The target is methylated-DNA--[protein]-cysteine S-methyltransferase from Planctomycetales.

Target sequence: MRQLELQQAVDDYFVTGILDWDLDRLDWQGISPFHRQVLLSCAKIPPGDTQTYGKLAATVGSPLAARAVGGAMANNRWPLVIPCHRVVGSNGKLTGYSGEGGVQTKRKLLDMERKLCKST

Starting antibody Fv, with heavy chain (HC) and light chain (LC) each numbered sequentially: VH: QVQLVQSGAEVKKPGSSVKVSCKASGGDAFTYVLSWVRQAPGQGLEWMGGIYTVLGYPNYAQKFQGRVTITADESTSTAYMELSSLRSEDTAVYYCARIVALKSKTRKRRSLGLGIWGQGTTVTVSS VL: QSALTQPASVSASPGQSITISCTGTSSDIRYDYYLSWYQQHPGKAPKLLIFDASERPSGVSHRFSGSKSGNTASLTISGLQAEDEADYYCSSSYRALYQVFGTGTKVTVL

The predicted pose of the binder on its target:
Amino acid sequence: MRQLELQQAVDDYFVTGILDWDLDRLDWQGISPFHRQVLLSCAKIPPGDTQTYGKLAATVGSPLAARAVGGAMANNRWPLVIPCHRVVGSNGKLTGYSGEGGVQTKRKLLDMERKLCKST
Amino acid sequence: QVQLVQSGAEVKKPGSSVKVSCKASGGDAFTYVLSWVRQAPGQGLEWMGGIYTVLGYPNYAQKFQGRVTITADESTSTAYMELSSLRSEDTAVYYCARIVALKSKTRKRRSLGLGIWGQGTTVTVSS
Amino acid sequence: QSALTQPASVSASPGQSITISCTGTSSDIRYDYYLSWYQQHPGKAPKLLIFDASERPSGVSHRFSGSKSGNTASLTISGLQAEDEADYYCSSSYRALYQVFGTGTKVTVL
């Protein structure tokens, strides 16, 4: 069962800090090529690490598109699987999170990942 | 090394509520996935519900839906289970238990189990 | 919510082996569910004894073994000792925020 496998992967994430899911199993229908590039690049950010909107924009070849990257993060259909909580403002401030609980949830997820995954 | 320490025994009247606390200490000071399990005198274990503490969203056994509330306070590393509209059949020992990840020889993902248990809290409901 | 079926009690003499069954429906026990066993001495909290149907946590005696076939799990205690006198529960879980416990088995050492 697809739904059961995803639920168990989410369970594993909340115990270990690691969510391992095949991104090809996501339904990309109706997502623009730009948004898809941004979301796939976001998925490469390791647990406990962060990247800025501007750096993510540069990574996908559109260095002036930080606001558009914010749009892709806001429309992320797969929070946790695509870790939009790891994308932060240029000064490291937590801004915007479309998942339930907002910025408070984003902070808690990052803190949990650092506690579970950091070796130091 | 991690310990779950629960609040003390309670005596309650029918129709009232009880709130049991479960504090994590040692190692990881806060439990990220926690379950509540009760055991009536001479009876078996009964799962009541659990919570992802980071998200604050519990899942409850259908039997307790509407009467149980499970919450967590990250700042104090403490989880709570509140059971309302108490009846005499709610007399039981109430346990909190932490889900632990266990390396499996056969699974790609870690296996999960209730690896760390609190000492239990006796709740007595009598008129 | 259903419970997994276990025998109410099992007894044997020291040194003998016993097997405790745990039976559910196909919706209770599947190859991809987390299946575990718990030992509980009187007045004490349960202790995780077997996880993933057949694996032992660190510190659990090799005298305890588990298996699963179809909708039935089994716990075997070999070389029965007085300290094994306790209640034993199986549990099945399709996700971390869900548990179904067995009805429990009292093991008596004669």

All structures and effects described here came from computational predictions, and none was measured.

## Design 1: HC 52 and LC 94

The HC Y52I + LC Y94P variant's affinity for the target was estimated to be higher than that of the starting antibody. In CDR-H2, HC Tyr52 had hydrogen-bonded to target Gln7 and Asp11 while resting against Phe14. Isoleucine kept only the Phe14 contact, and HC Val54 now reached the same ring. LC Pro94 lost the tyrosine's contact with target Leu4 but retained the backbone hydrogen bond to Gln8. Aliphatic packing around Phe14 may have outweighed the lost bonds, although neither mutation was tested alone. This design became the current lead.

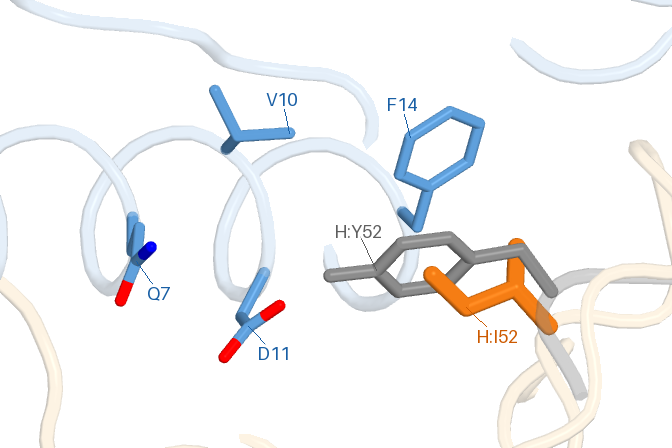
HC Y52I beside target Gln7, Val10, Asp11 and Phe14, with the old side chain in gray, the new one in orange and target residues in blue. Throughout, dashed lines are the polar contacts of just the one model drawn; some don't hold up in repeat predictions, and the text doesn't count them.

## Design 2: HC 109 and LC 33

HC R109K + LC Y33P, compared with the current lead, was predicted to reduce affinity. HC Lys109 formed a salt bridge with target Asp20, which the arginine had only grazed. However, LC Pro33 gave up the tyrosine's contact with target Leu4, and neighboring LC Asp32 lost its backbone hydrogen bond to target Gln8. Proline restricts backbone geometry and may have distorted CDR-L1. Neither mutation was kept.

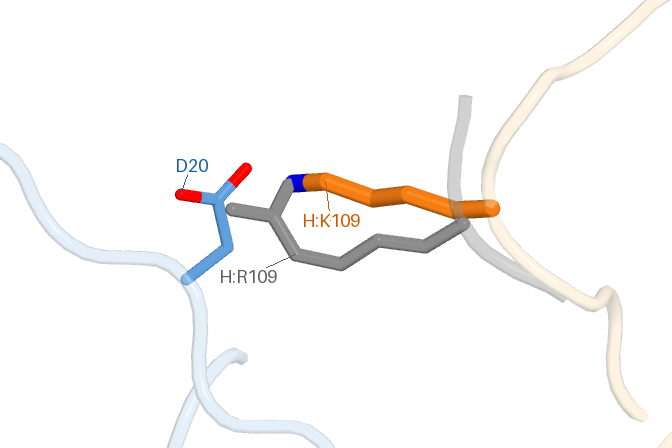
HC R109K near target Asp20, with the old binder superimposed on the new pose.

## Design 3: LC 32 and 34

The predicted effect of LC D32V + LC Y34H was to weaken binding greatly. LC His34 added a hydrogen bond to target Gln8, a residue the tyrosine had already touched. LC Val32, in contrast, lost the aspartate's backbone hydrogen bond to Gln8 and made no stable contact. A side chain can influence a backbone bond by shaping its loop, which may have happened here. The pair was discarded.

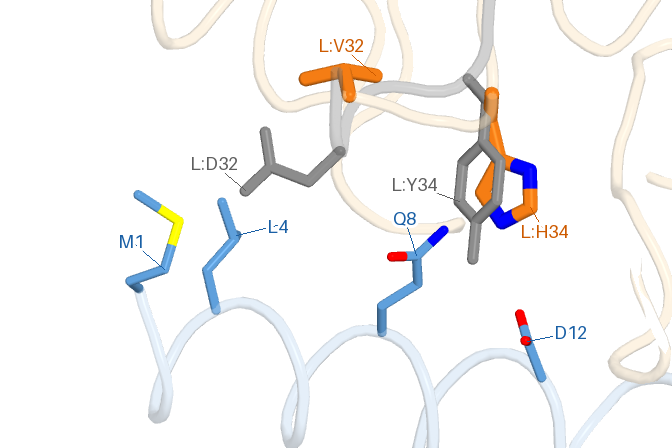
LC D32V + LC Y34H with target Met1, Leu4, Gln8 and Asp12.

## Design 4: HC 112

HC L112I merited a look because it improved predicted binding over the current lead. This CDR-H3 residue lay against target Val15 both before and after, so the contacts alone did not explain the gain. Isoleucine branches closer to the backbone than leucine and may have fitted the surface better. The mutation was carried forward.

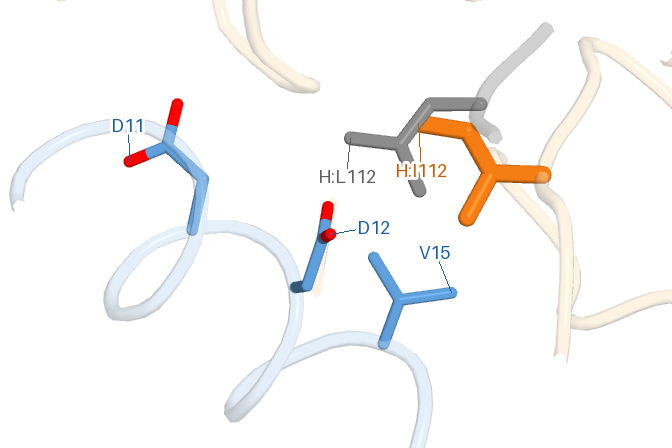
HC L112I with target Asp11, Asp12 and Val15.

## Design 5: HC 52 and 57

The affinity of the HC I52L + HC Y57F variant was estimated to be lower than that of the current lead. HC Leu52 still touched target Phe14. HC Phe57 stayed against target Glu100 but, lacking the tyrosine hydroxyl, no longer hydrogen-bonded to it. Leaving that carboxylate without its polar partner was a plausible cost, though the altered shape at HC 52 could also have contributed. The lead was unchanged.

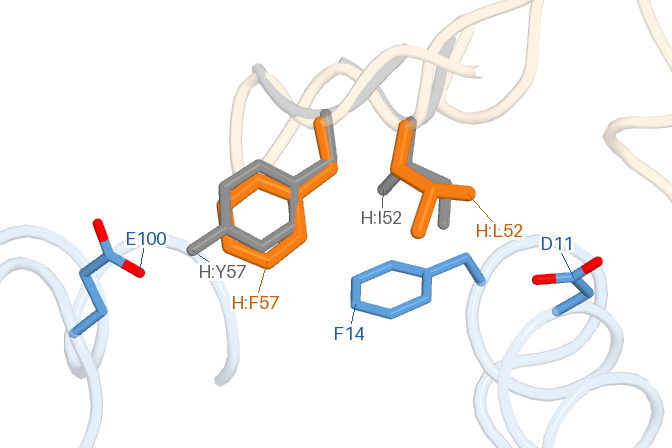
HC I52L + HC Y57F with target Asp11, Phe14 and Glu100.

## Design 6: LC 95

Relative to the current lead, LC R95W was predicted to reduce affinity sharply. In CDR-L3, LC Arg95 had lain along target Gln7, Gln8 and Asp11, forming a salt bridge with the aspartate. Tryptophan reached only Gln7, and the antibody shifted on the target. HC Tyr32 moved from target Met112 toward Phe14 and Val15, while HC Val33 lost its hold on the latter pair. The rigid indole probably did not fit beside this helix, so a local change disturbed the other chain as well. It was not adopted.

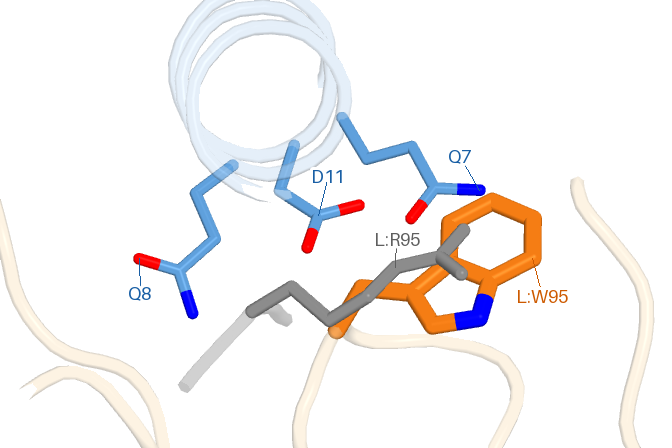
LC R95W with target Gln7, Gln8 and Asp11.

## Design 7: HC 32, LC 94 and 96

What HC Y32N + LC P94Q + LC A96R did to modelled binding was to weaken it. The smaller HC Asn32 kept the tyrosine's contact with target Leu116 but lost Met112. The LC substitutions removed the backbone hydrogen bonds from position 94 to target Gln8 and from position 96 to target Asp11. Salt bridges from LC Arg95 to target Asp11 and from HC Glu74 to target Lys108 also disappeared. With losses so widespread, no single mutation could be blamed, and all were dropped.

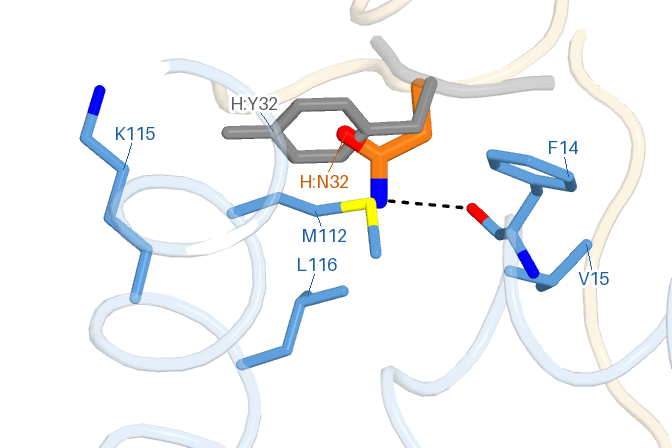
HC Y32N with target Phe14, Val15, Met112, Lys115 and Leu116.

## Design 8: HC 32, LC 27 and 30

HC Y32R + LC S27L + LC R30W merited a look because it severely impaired predicted binding. Like asparagine, arginine at HC 32 retained target Leu116 but not Met112, suggesting that tyrosine suited this nonpolar patch better. HC Ile112 also left target Val15, and LC Leu97 left target Asp11. Gains that included a salt bridge from HC Arg109 to target Asp12 did not compensate. Neither mutated LC position made a lasting target contact before or after, so any effect of theirs was presumably indirect. The current lead stood.

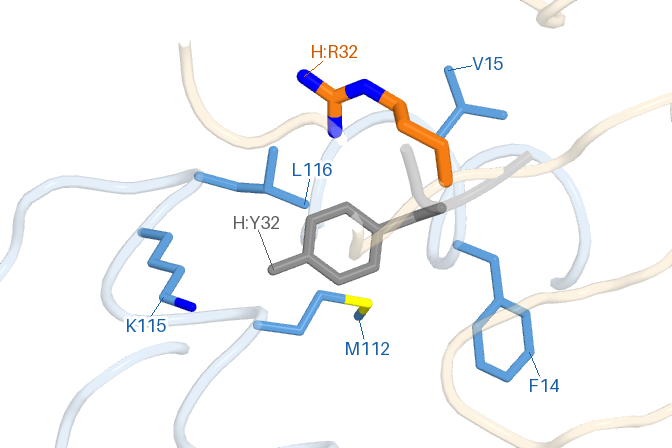
HC Y32R with target Phe14, Val15, Met112, Lys115 and Leu116.

## Design 9: HC 52, 101 and 110

The HC I52Y + HC A101P + HC R110S variant's affinity was estimated to be far below that of the current lead. In the lead, HC Ile52 touched target Phe14, while HC Ala101 and, marginally, HC Arg110 met target Thr16. The variant could not be placed reliably on the target, so there were no new contacts to interpret. Restoring tyrosine may have undone an earlier gain, or proline may have reshaped CDR-H3. These mutations were set aside.

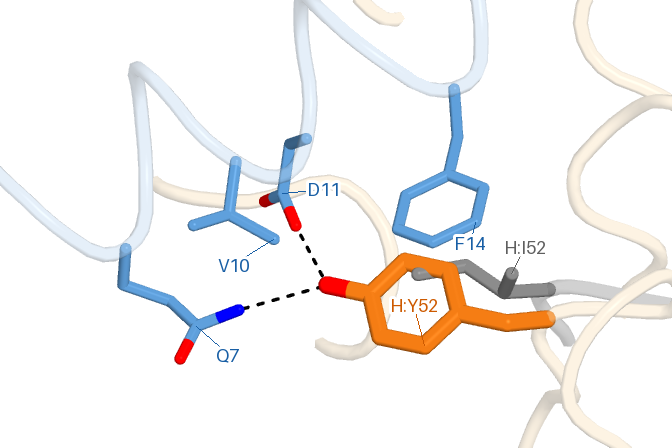
HC I52Y with target Gln7, Val10, Asp11 and Phe14.

## Design 10: HC 54, 57 and 99

HC V54I + HC Y57K + HC I99L, compared with the current lead, was predicted to enhance affinity. HC Ile54, one carbon larger than valine, kept target Phe14 and Lys108 and also reached Met112. HC Lys57 replaced the tyrosine's hydrogen bond to target Glu100 with a salt bridge, and HC Leu99 preserved the contact with target Val15. Fuller packing and charge pairing together probably outweighed the loss of the LC Ala96 backbone hydrogen bond to target Asp11. All three mutations entered the lead.

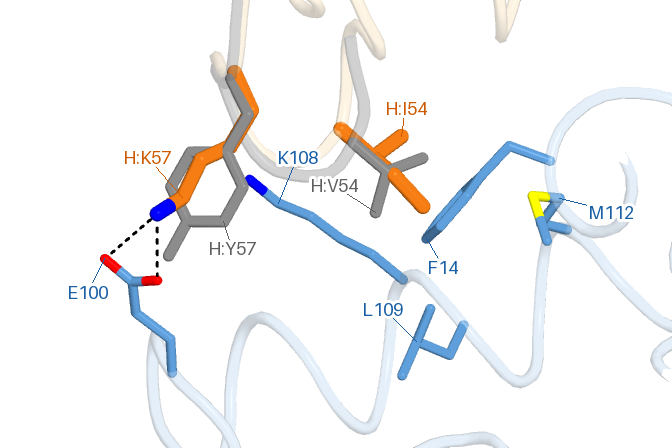
HC V54I + HC Y57K with target Phe14, Glu100, Lys108, Leu109 and Met112.

## Design 11: LC 95 and 97

The computed effect of LC R95F + LC L97A was to weaken binding greatly. LC Phe95 still touched target Asp11 but lost the salt bridge and the contacts with Gln7 and Gln8. LC Ala97 lost both the leucine's packing against target Asp11 and its backbone hydrogen bond there. An aromatic residue at LC 95 again appeared unsuitable, although shortening LC 97 may have shared the responsibility. Neither change was retained.

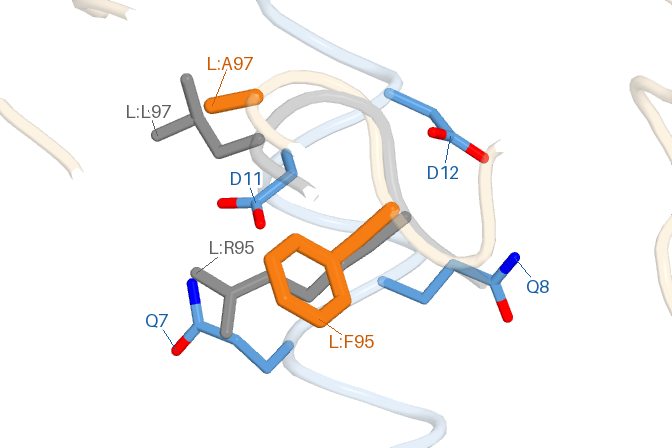
LC R95F + LC L97A with target Gln7, Gln8, Asp11 and Asp12.

## Design 12: HC 52, LC 33 and 96

HC I52M + LC Y33Q + LC A96Y deserved attention because it strongly impaired predicted binding. HC Met52 remained on target Phe14, and LC Gln33 merely brushed target Asp12. LC Ala96 had touched target Asp11 and made a backbone hydrogen bond to Asp12; tyrosine moved that bond to Asp11 and leaned against Gln7. Meanwhile LC Arg95 lost its packing along target Gln7, Gln8 and Asp11, perhaps crowded out by the new ring. The lead remained as it was.

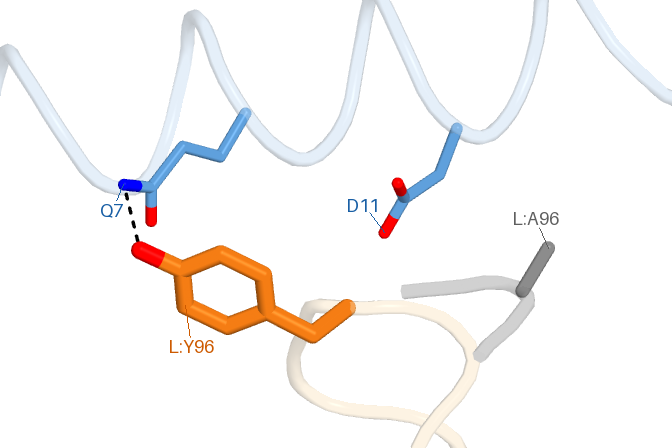
LC A96Y near target Gln7 and Asp11, with the old binder superimposed on the new pose.

## Design 13: HC 32 and 101

The affinity of the HC Y32W + HC A101F variant was estimated to be much lower than that of the current lead. HC Tyr32 had rested on target Met112 and Leu116, and HC Ala101 on target Val15 and Thr16. No dependable binding orientation emerged for the variant. Enlarging side chains that already touched the target may have caused crowding, but this remained conjecture. Both mutations were discarded.

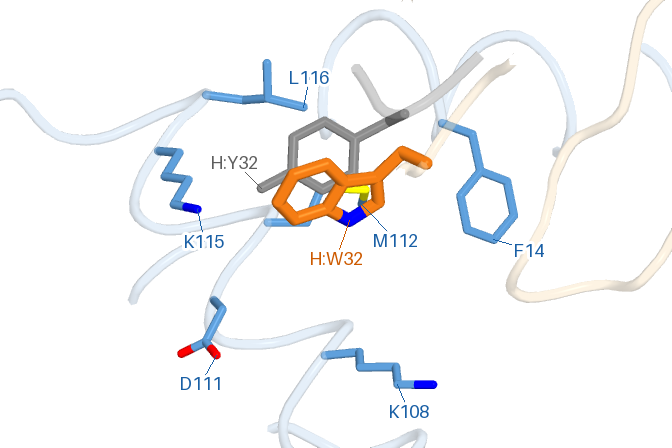
HC Y32W with target Phe14, Lys108, Asp111, Met112, Lys115 and Leu116.

## Design 14: HC 30 and LC 95

Against the current lead, HC F30D + LC R95S was predicted to enhance affinity. HC Phe30 had only skimmed target Lys115, whereas aspartate formed a salt bridge with it. HC Asp28 now paired with the same lysine, and HC Tyr32 lay against it. LC Ser95 kept only target Gln8, giving up the salt bridge to Asp11. That target aspartate also lost its backbone hydrogen bond with LC Leu97 but gained contact with HC Ile52.

The LC Arg95 salt bridge was therefore dispensable in this setting. Either the new CDR-H1 charge pairs paid for its loss, or bulk had been the main problem with aromatic residues at LC 95, or both. The two mutations were kept.

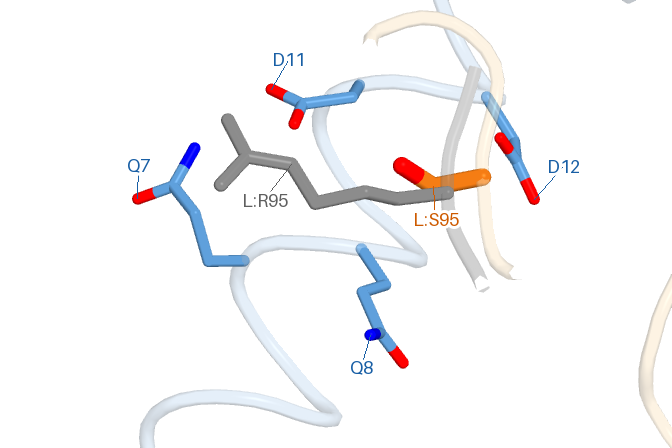
LC R95S with target Gln7, Gln8, Asp11 and Asp12.

## The resulting antibody

Design 14 was the best overall, with a confidently modelled interface and predicted binding far stronger than at the start. It carried HC F30D + Y52I + V54I + Y57K + I99L + L112I and LC Y94P + R95S.

Final sequence: VH: QVQLVQSGAEVKKPGSSVKVSCKASGGDADTYVLSWVRQAPGQGLEWMGGIITILGKPNYAQKFQGRVTITADESTSTAYMELSSLRSEDTAVYYCARLVALKSKTRKRRSIGLGIWGQGTTVTVSS VL: QSALTQPASVSASPGQSITISCTGTSSDIRYDYYLSWYQQHPGKAPKLLIFDASERPSGVSHRFSGSKSGNTASLTISGLQAEDEADYYCSSSPSALYQVFGTGTKVTVL

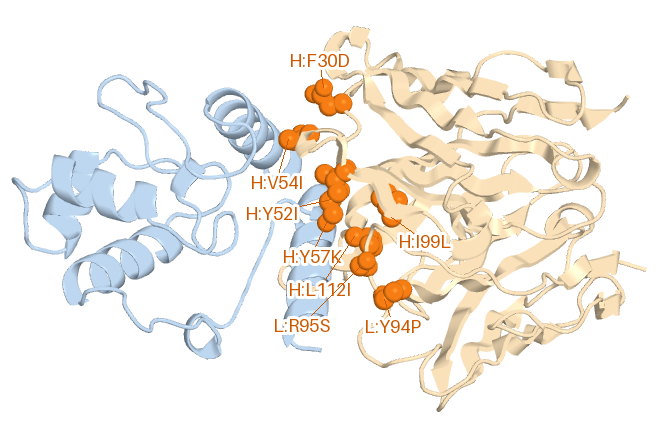
The whole final complex, with the target in pale blue, the antibody in pale orange and side chains that differ from the start as orange spheres.

The predictions favored an aliphatic center over target Phe14 and Val15. HC Ile52, Ile54 and Leu55 met the phenylalanine, HC Leu99, Ala101 and Ile112 met the valine, and HC Val33 spanned both. Shape mattered even between leucine and isoleucine. Alongside, HC Tyr32 covered target Met112 and Leu116.

Around this center, they favored complementary charges: HC Asp28 and Asp30 for target Lys115, framework HC Glu74 for target Lys108, and HC Lys57 for a target carboxylate, first Glu100 and finally Asp11. Along target Gln8, Asp11 and Asp12, the preferred surface had small residues at LC 95 and 96, supported by LC Leu97 and a hydrogen-bonding LC Tyr34.

The clearest thing to avoid was tryptophan at LC 95. On the evidence of combined mutations only, the predictions also disfavored other bulky replacements at LC 95 or 96, substitution of HC Tyr32 or HC Ala101, a nonpolar residue at HC 57, and changes to LC 32 through 34.